# Recognizing an ACT domain with an antibody Fv

The ACT domain-containing protein of Phascolarctobacterium poses a problem of mixed chemistry. At the site considered here, a helix bearing both lysines and nonpolar side chains lies beside a strand with exposed backbone groups. A binder must cover this surface while compensating the polar groups it takes out of water.

Target sequence: MFLIGGIKMFEKVLVTGQNDETLLPRVLRVLSKQGAQVRSLRMDAEENRLKLEIQLADVAAAQVAKLLAKQVAVESVATMA

Starting Fv sequence: VH: QVQLVQSGAEVKKPGASVKVSCKASGYTFTANYLNWMRQAPGQGLEWMGWISPGSGSTTYADKFQGRVTFTLDTSISTAYMELSRLRSDDTAVYYCARYSFSKSAGIGPVIWGQGTLVTVSS VL: DVVMTQSPLSLPVTLGQPASISCRSSQSLVDDNGDNDLHWYLQKPGQSPQLLIYEASKRASGVPDRFSGSGSGTDFTLKISRVEAEDVGVYYCMQDNPDPYTFGQGTKLEIK

Co-folded model of the target and the binder:
């Protein structure tokens, strides 16, 4: 957890991938294995794409993003506030 | 077009500070991390650290801890690297680079600025 | 810090011939997914570095298929099947896990 001026900072990880029933379970397995502190998770399904918005309370966002980007059916990941 | 455009070359005396800018365009500035690297003349590349424009989080390589500061001005999509108490062995080309987490573009520092030469001489 | 060691440091090559560059890390670069956090860059004369290969073997966008990467763990190889004049420059391997990110010393490829 990073603090700037005494304010706790959280990072979001945005996952974009194929509309594949295995994408969410794969993402959750990565988060669990990394011990990631998930504050919230939202999923939006479109015709051919899934988008996951994951809010992390832990300092592991960069490593989590790298591992998520390598998962089957994941096309890209972004980190943001 | 995703671009990082850096400020121009600088000449400094030992003991001074330098502040290099890195202006981003063509993508959401607060997404992903910006890395700073340097390269002394005729030498290899050295990582200085990164900053998350979204959260403001920073990591500095131990070698530069206490002398380097990364800052942001999100209103103009610009990152800054300031290096203090300059010595002659800080003479180098300084680069900013955007980290990518995309299978289409690649994973790692993919988009690099053009580099900024900082010369430190008495 | 992870030490990245390249060989050779100087690589003169005849146009049209293959080239091979070795990179060795002081510890395994295999991540929790079984992928290698090893990347290859080319710095052409007067230019900033450009990504060629990421994750040991995957070509970055726009990189010609004459470039290929292989290896796992601590030993990695970049190959150019047929060297062209535009391939001149310094090649670097780099690891980005763990911090600090570290680079090899560079391999200068020249046309002889």
């Amino acid at each position: 957890m990073f603090l700037i001026g005494g304010i706790k900072m959280f990072e979001k990880v945005l996952v974009t991938g194929q509309n594949d029933e295995t994408l969410l379970p794969r993402v959750l397995r990565v988060l669990s294995k990394q011990g990631a502190q998930v504050r919230s998770l939202r999923m939006d399904a479109e015709e051919n794409r899934l988008k996951l918005e994951i809010q992390l309370a832990d300092v592991a966002a960069a490593q989590v993003a790298k591992l998520l980007a390598k998962q089957v059916a994941v096309e890209s990941v972004a980190t943001m506030a | 077009q995703v671009q990082l455009v850096q400020s121009g070359a600088e000449v400094k005396k030992p003991g001074a500070s330098v502040k290099v800018s890195c202006k981003a365009s063509g993508y959401t500035f607060t997404a992903n991390y910006l890395n700073w690297m340097r390269q002394a003349p005729g030498q290899g590349l050295e990582w200085m650290g990164w900053i998350s424009p979204g959260s403001g989080s920073t990591t500095y390589a131990d070698k530069f801890q206490g002398r380097v500061t990364f800052t942001l001005d999100t209103s103009i999509s610009t990152a800054y690297m300031e290096l203090s108490r300059l010595r002659s062995d800080d003479t180098a080309v300084y680069y900013c680079a955007r980290y990518s987490f995309s299978k289409s573009a690649g994973i790692g520092p993919v988009i690099w600025g053009q580099g900024t030469l900082v010369t430190v001489s008495s | 810090d992870v030490v990245m060691t390249q060989s050779p440091l100087s690589l003169p090559v005849t146009l049209g011939q293959p080239a091979s560059i070795s990179c060795r890390s002081s510890q395994s670069l295999v991540d929790d997914n079984g992928d290698n956090d090893l990347h290859w860059y080319l710095q052409k004369p007067g230019q900033s570095p450009q990504l060629l290969i990421y994750e040991a073997s995957k070509r970055a966008s726009g990189v010609p298929d004459r470039f290929s990467g292989s290896g796992s763990g601590t030993d990695f190889t970049l190959k150019i099947s047929r060297v062209e004049a535009e391939d001149v420059g310094v090649y670097y391997c780099m690891q980005d896990n763990p911090d600090p990110y570290t680079f090899g010393q560079g391999t200068k490829l020249e046309i002889k």

All structures, and all judgments of whether a mutation strengthens, weakens or preserves binding, are computed rather than measured. Numbering is sequential along each chain. Binder residues are marked heavy or light, and unmarked residues belong to the target.

## Heavy F to L at position 101

The computed verdict on heavy F to L at position 101 is that it is strongly beneficial. In CDR-H3, leucine keeps phenylalanine's packing against A65, K66 and V77 and its backbone hydrogen bond with V77, but touches A69 instead of T79. Hydrogen bonding to T79 passes from heavy N32 to heavy T30 and heavy A31, suggesting that the smaller side chain lets CDR-H1 settle differently. The mutation is carried forward.

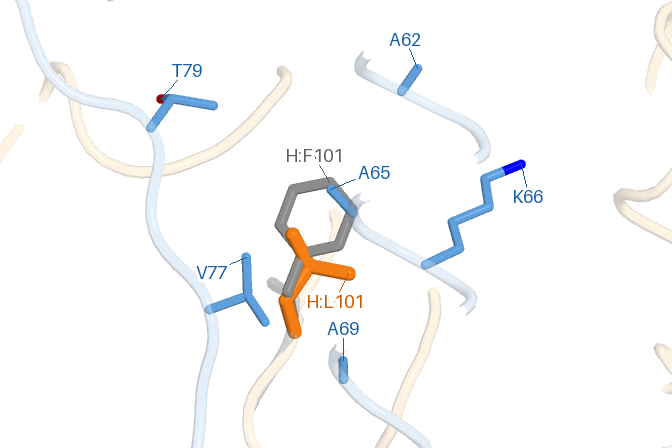
Heavy F to L at position 101, with the old side chain gray, the new one orange and target residues, including A65, K66, A69 and V77, blue. Dashes in these pictures mark polar contacts in a single prediction; the description keeps to bonds found in a majority of the models.

## Light D to E at position 31

With light D to E at position 31, the Fv is expected to bind far less avidly than the best design so far. This CDR-L1 residue keeps its salt bridge to K70 but leaves L67, and its neighbors lose hydrogen bonds to Q34, L67 and Q71. The extra methylene probably displaces the loop.

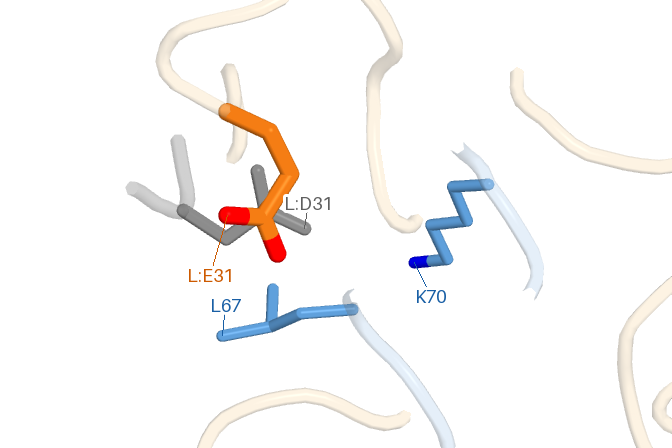
Light D to E at position 31, beside L67 and K70.

## Heavy G to T at position 54, light N to Y at position 33

Heavy G to T at position 54 with light N to Y at position 33 is predicted to be unfavorable for binding. Threonine adds a hydrogen bond to E11 and packs against T79, M80 and A81. Tyrosine reaches V30 and K33 but forfeits asparagine's hydrogen bonds to Q71 and the L67 backbone. That loss may outweigh the added packing, although the two effects cannot be separated.

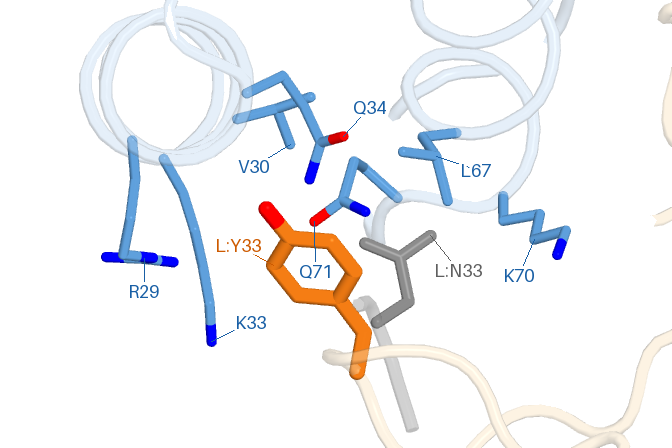
Light N to Y at position 33, with V30, K33, L67 and Q71.

## Heavy Y to Q at position 33, heavy W to V at position 50

When it comes to heavy Y to Q at position 33 with heavy W to V at position 50, predicted binding gets much worse. Both aromatic rings originally rest on A62. Glutamine still touches it but loses tyrosine's hydrogen bond to its backbone and the contact with T79, while valine makes no lasting contact. The smaller pair probably leaves this patch poorly covered.

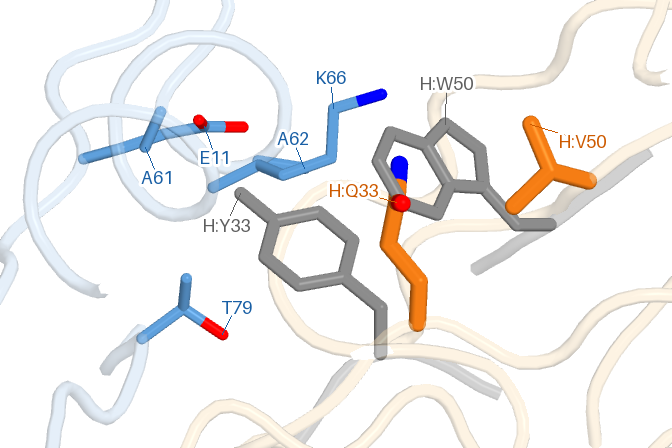
Heavy Y to Q at position 33 and W to V at position 50, near E11, A62 and T79.

## Heavy L to Y at position 101

Calculations indicate that heavy L to Y at position 101 strongly disfavors complex formation. Tyrosine recreates the phenylalanine arrangement, touching T79 rather than A69, with heavy N32 again bonded to T79. Both rings fare much worse than leucine, which suggests that this space suits a smaller, branched shape.

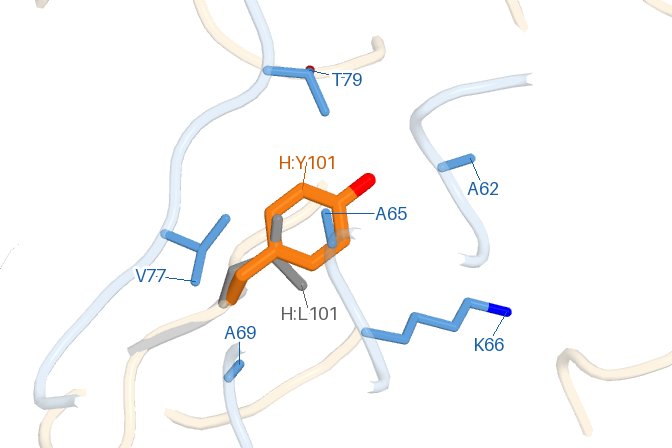
Heavy L to Y at position 101, among A65, K66, A69, V77 and T79.

## Heavy Y to Q at position 99

For heavy Y to Q at position 99, the predicted effect is detrimental. This CDR-H3 tyrosine lies against K66, whereas glutamine only grazes it, and the bonds from heavy T30 and heavy A31 to T79 disappear. A broad ring plausibly supports the lysine's hydrocarbon stem better than a flexible amide does.

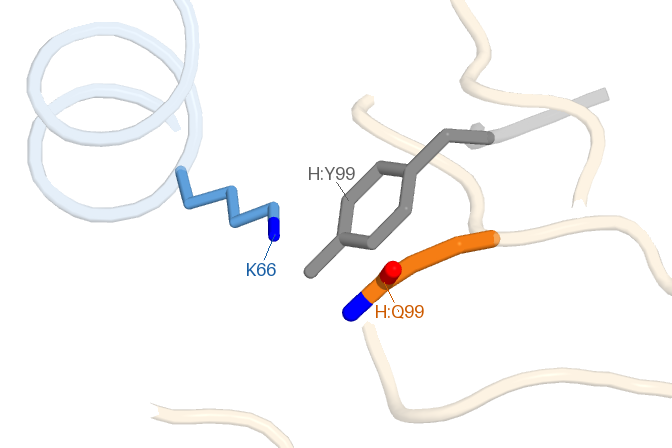
Heavy Y to Q at position 99, beside K66.

## Light D to E at position 32, light N to L at position 97

The mutant with light D to E at position 32 and light N to L at position 97 is expected to bind about as avidly as the best design so far. Glutamate keeps the hydrogen bond to Q34 but loses packing on K33. Leucine in CDR-L3, like the asparagine it replaces, merely brushes the target. Neither mutation is kept.

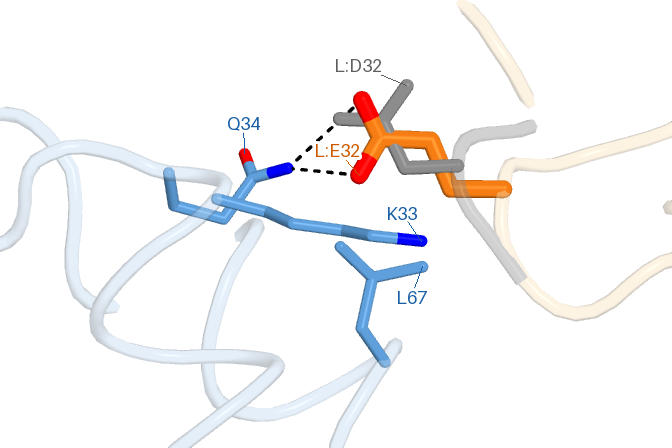
Light D to E at position 32, with K33, Q34 and L67.

## Heavy Y to E at position 99

Heavy Y to E at position 99 is computed to be highly unfavorable for binding. Although opposite in charge to K66, glutamate forms no salt bridge with it and gives up the ring's packing. Some CDR-H1 bonding to T79 also goes. A carboxylate here may pay the cost of shedding water without gaining a partner.

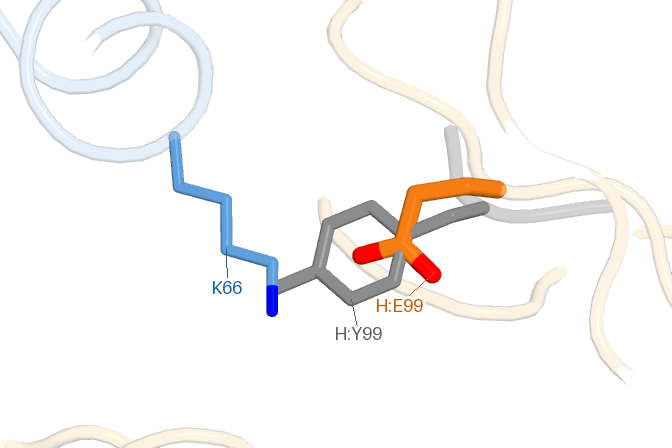
Heavy Y to E at position 99, beside K66.

## Heavy G to A at position 54

With heavy G to A at position 54, modelled binding gets better. Glycine in CDR-H2 scarcely reaches the target, whereas alanine rests against T79 and M80, with no contacts changing elsewhere. The added methyl group apparently fills a small gap. This mutation joins heavy L101 in the best design so far.

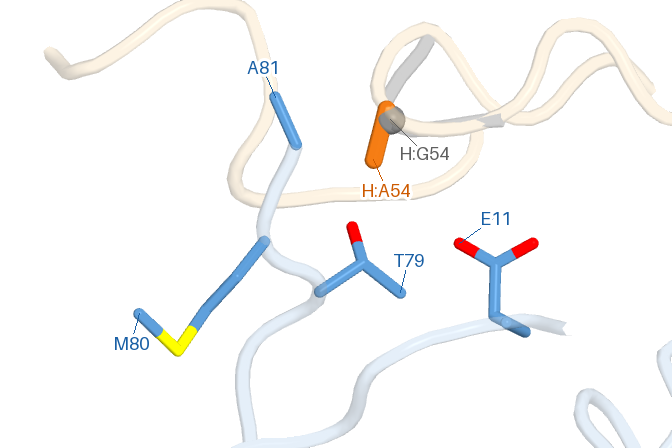
Heavy G to A at position 54, near E11, T79, M80 and A81.

## Light Y to P at position 101

Calculations find light Y to P at position 101 roughly neutral toward complex formation. Proline loses this CDR-L3 tyrosine's hydrogen bond to K66. Meanwhile light D96 exchanges a backbone hydrogen bond to that lysine for a salt bridge, which may compensate. Tyrosine is retained.

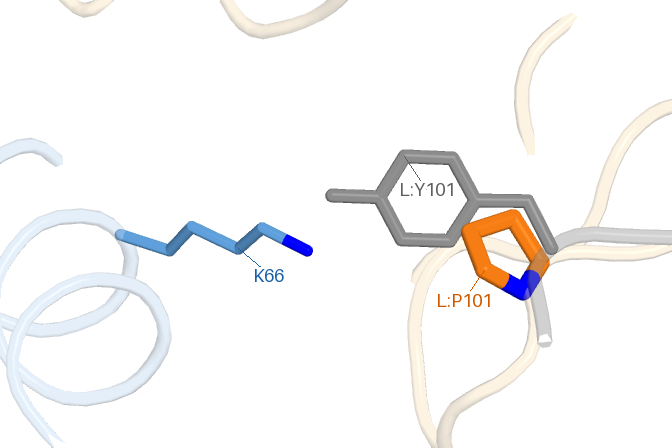
Light Y to P at position 101, beside K66.

## Heavy P to L at position 109, light E to V at position 55

Heavy P to L at position 109 with light E to V at position 55 is computed to be beneficial. Valine in CDR-L2 gives up a salt bridge to K70 but still packs against it, and heavy I107 gains contact with A69 and K70. Neither residue at heavy position 109 steadily touches the target, so any effect there is presumably indirect. Closer nonpolar packing around K70 may explain the gain, but neither mutation can be credited alone. Both are carried forward.

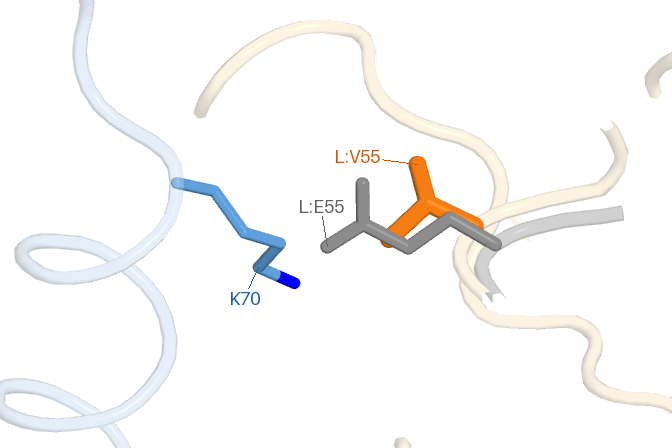
Light E to V at position 55, beside K70.

## Light D to Q at position 31

The Fv with light D to Q at position 31 is predicted to bind less avidly than the best design so far. Glutamine stays against L67 but loses the K70 salt bridge. Charge is unlikely to be the whole explanation, since glutamate keeps that bridge and still fares badly. Both longer side chains cost light D32 its bond to Q34, suggesting that length matters.

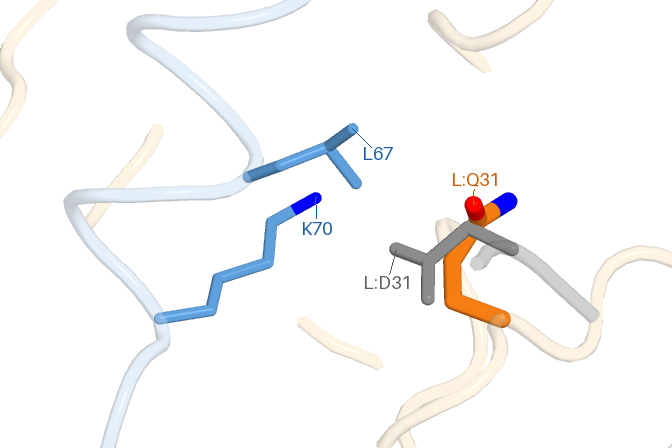
Light D to Q at position 31, beside L67 and K70.

## Light D to S at position 32

Light D to S at position 32 is predicted to be about neutral for binding. Serine preserves the hydrogen bonds to K33 and Q34 while losing packing against K33 and L67. That packing and the negative charge both seem dispensable. The mutation is not kept.

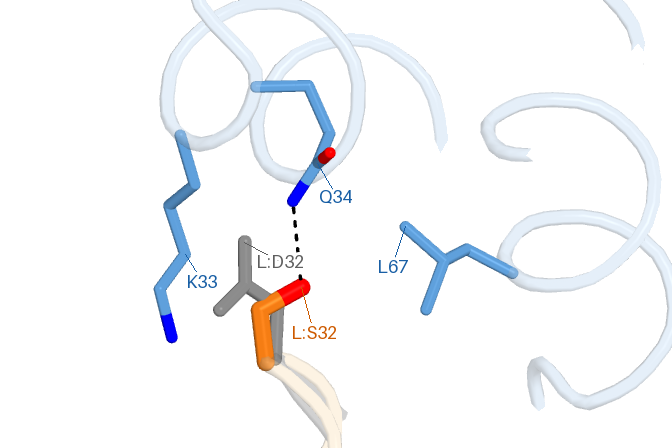
Light D to S at position 32, with K33, Q34 and L67.

## Heavy I to R at position 107

As for heavy I to R at position 107, computed binding gets much worse. Isoleucine in CDR-H3 covers A69 and K70. Arginine gains a hydrogen bond to the A69 backbone but leaves K70, and heavy K103 loses its contacts with K70 and Q71. A long cation is probably hard to accommodate near these lysines.

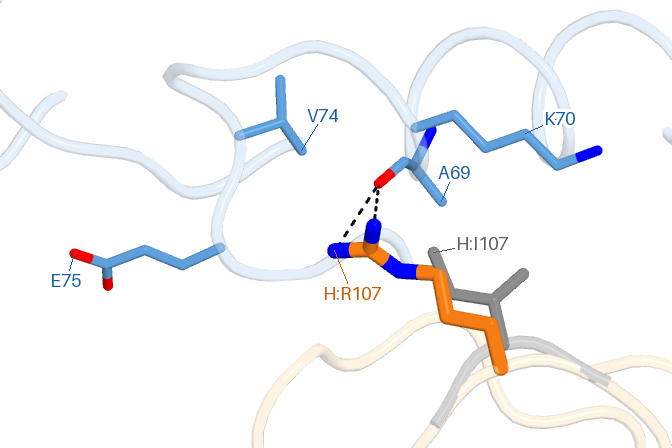
Heavy I to R at position 107, with A69, K70, V74 and E75.

## Light D to E at position 32

Calculations indicate that light D to E at position 32, now on its own, has little effect on complex formation. Glutamate holds the hydrogen bond to Q34 and releases K33 and L67. Aspartate, serine and glutamate all reach Q34, which may be why they are interchangeable. Aspartate stays.

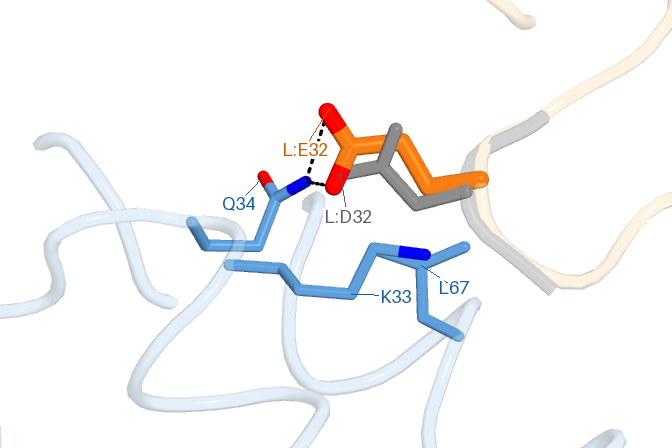
Light D to E at position 32, near K33, Q34 and L67.

## Heavy K to E at position 103

The computed verdict on heavy K to E at position 103 is that it is severely detrimental. This CDR-H3 lysine lies along K70 and V74 and donates hydrogen bonds to the backbone of Q71 and V74. Glutamate retains only the main-chain pairing with E75. Carbonyl oxygens at the end of a helix generally welcome a cation and would likely repel a carboxylate.

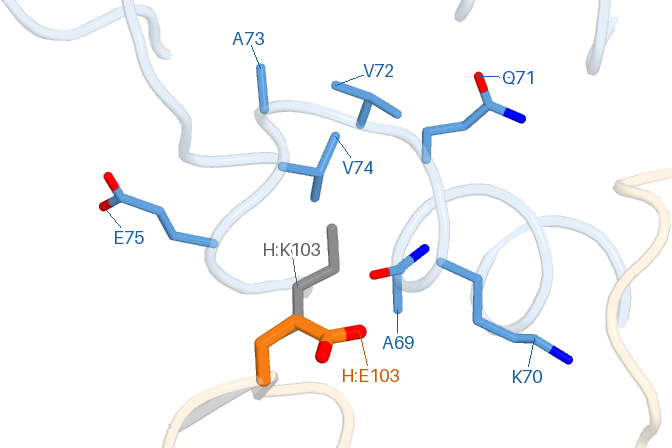
Heavy K to E at position 103, beside the target segment from A69 to E75.

## Heavy Y to G at position 33, heavy I to V at position 107

With heavy Y to G at position 33 and heavy I to V at position 107, the Fv is expected to bind far less avidly than the best design so far. Glycine abandons A62 and T79, and CDR-H2 loses hydrogen bonds to E11 and D58. Valine keeps isoleucine's contacts with A69 and K70, so the missing ring is the likelier cause, though it is not tested alone.

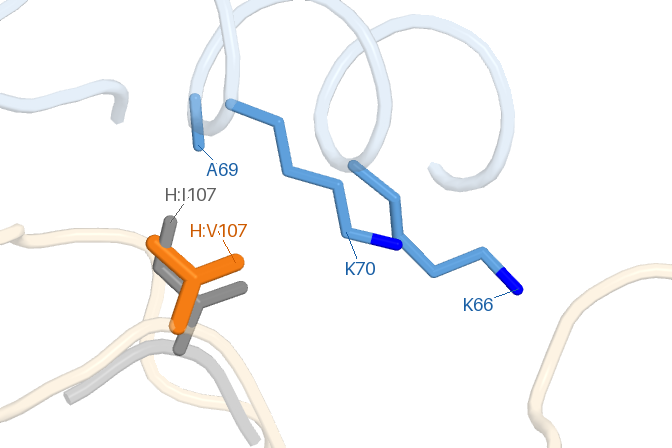
Heavy I to V at position 107, with K66, A69 and K70.

## Heavy I to V at position 107, light N to W at position 33

Heavy I to V at position 107 with light N to W at position 33 is predicted to be very unfavorable for binding. Valine again touches A69 and K70. Tryptophan lies against R29 and V30, sacrificing asparagine's bonds to L67 and Q71, and light D31 also leaves L67. The bulky ring may disturb CDR-L1, but a cost from valine cannot be excluded.

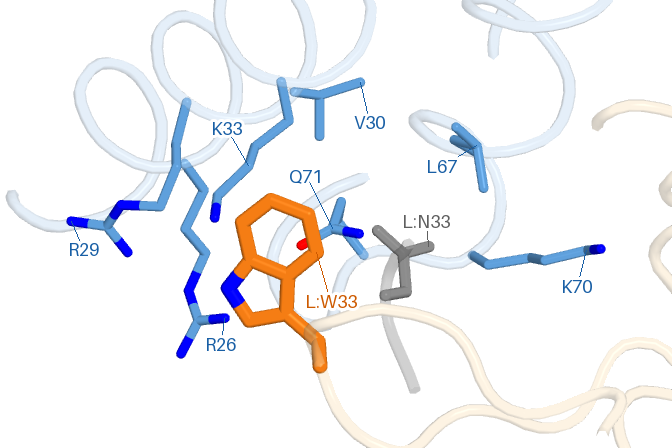
Light N to W at position 33, with R29, V30, L67 and Q71.

## The resulting design

The best design overall carries heavy G to A at position 54, heavy F to L at position 101, heavy P to L at position 109 and light E to V at position 55. It is predicted to bind far better than the starting Fv, and its interface is modelled with confidence.

Final sequence: VH: QVQLVQSGAEVKKPGASVKVSCKASGYTFTANYLNWMRQAPGQGLEWMGWISPASGSTTYADKFQGRVTFTLDTSISTAYMELSRLRSDDTAVYYCARYSLSKSAGIGLVIWGQGTLVTVSS VL: DVVMTQSPLSLPVTLGQPASISCRSSQSLVDDNGDNDLHWYLQKPGQSPQLLIYVASKRASGVPDRFSGSGSGTDFTLKISRVEAEDVGVYYCMQDNPDPYTFGQGTKLEIK

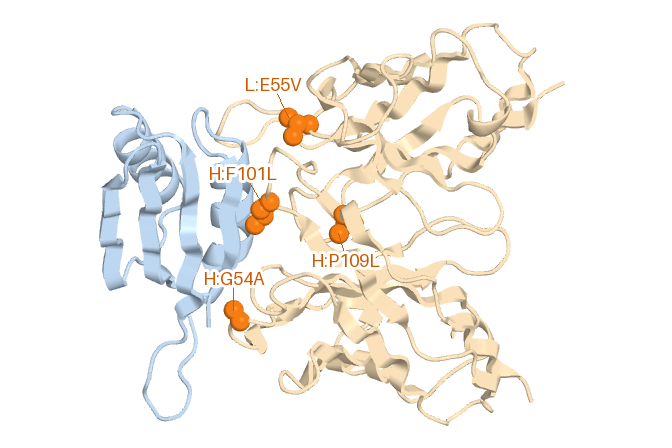
The whole final complex, with the target pale blue, the binder pale orange and the side chains that differ from the start as orange spheres.

## What this target asks of a binder

In CDR-H3, the predictions favor tyrosine at heavy 99 against K66, leucine at heavy 101 between helix and strand, lysine at heavy 103 facing backbone carbonyls, and isoleucine at heavy 107 over A69 and K70. They also favor alanine at heavy 54 against T79 and M80. Evidence from paired mutations supports aromatic rings at heavy 33 and heavy 50 over A62, and valine at light 55 together with leucine at heavy 109.

In CDR-L1, they favor short polar side chains: aspartate at light 31 for L67 and K70 and, less certainly, asparagine at light 33 for L67 and Q71. Light 32, light 97 and light 101 tolerate the replacements tried.

The predictions argue against a ring at heavy 101, a longer side chain at light 31, arginine at heavy 107, glutamate at heavy 99 or heavy 103, and probably bulky aromatics at light 33. The target's lysines appear to need packing along their stems, with an acid helping only where it fits the local geometry.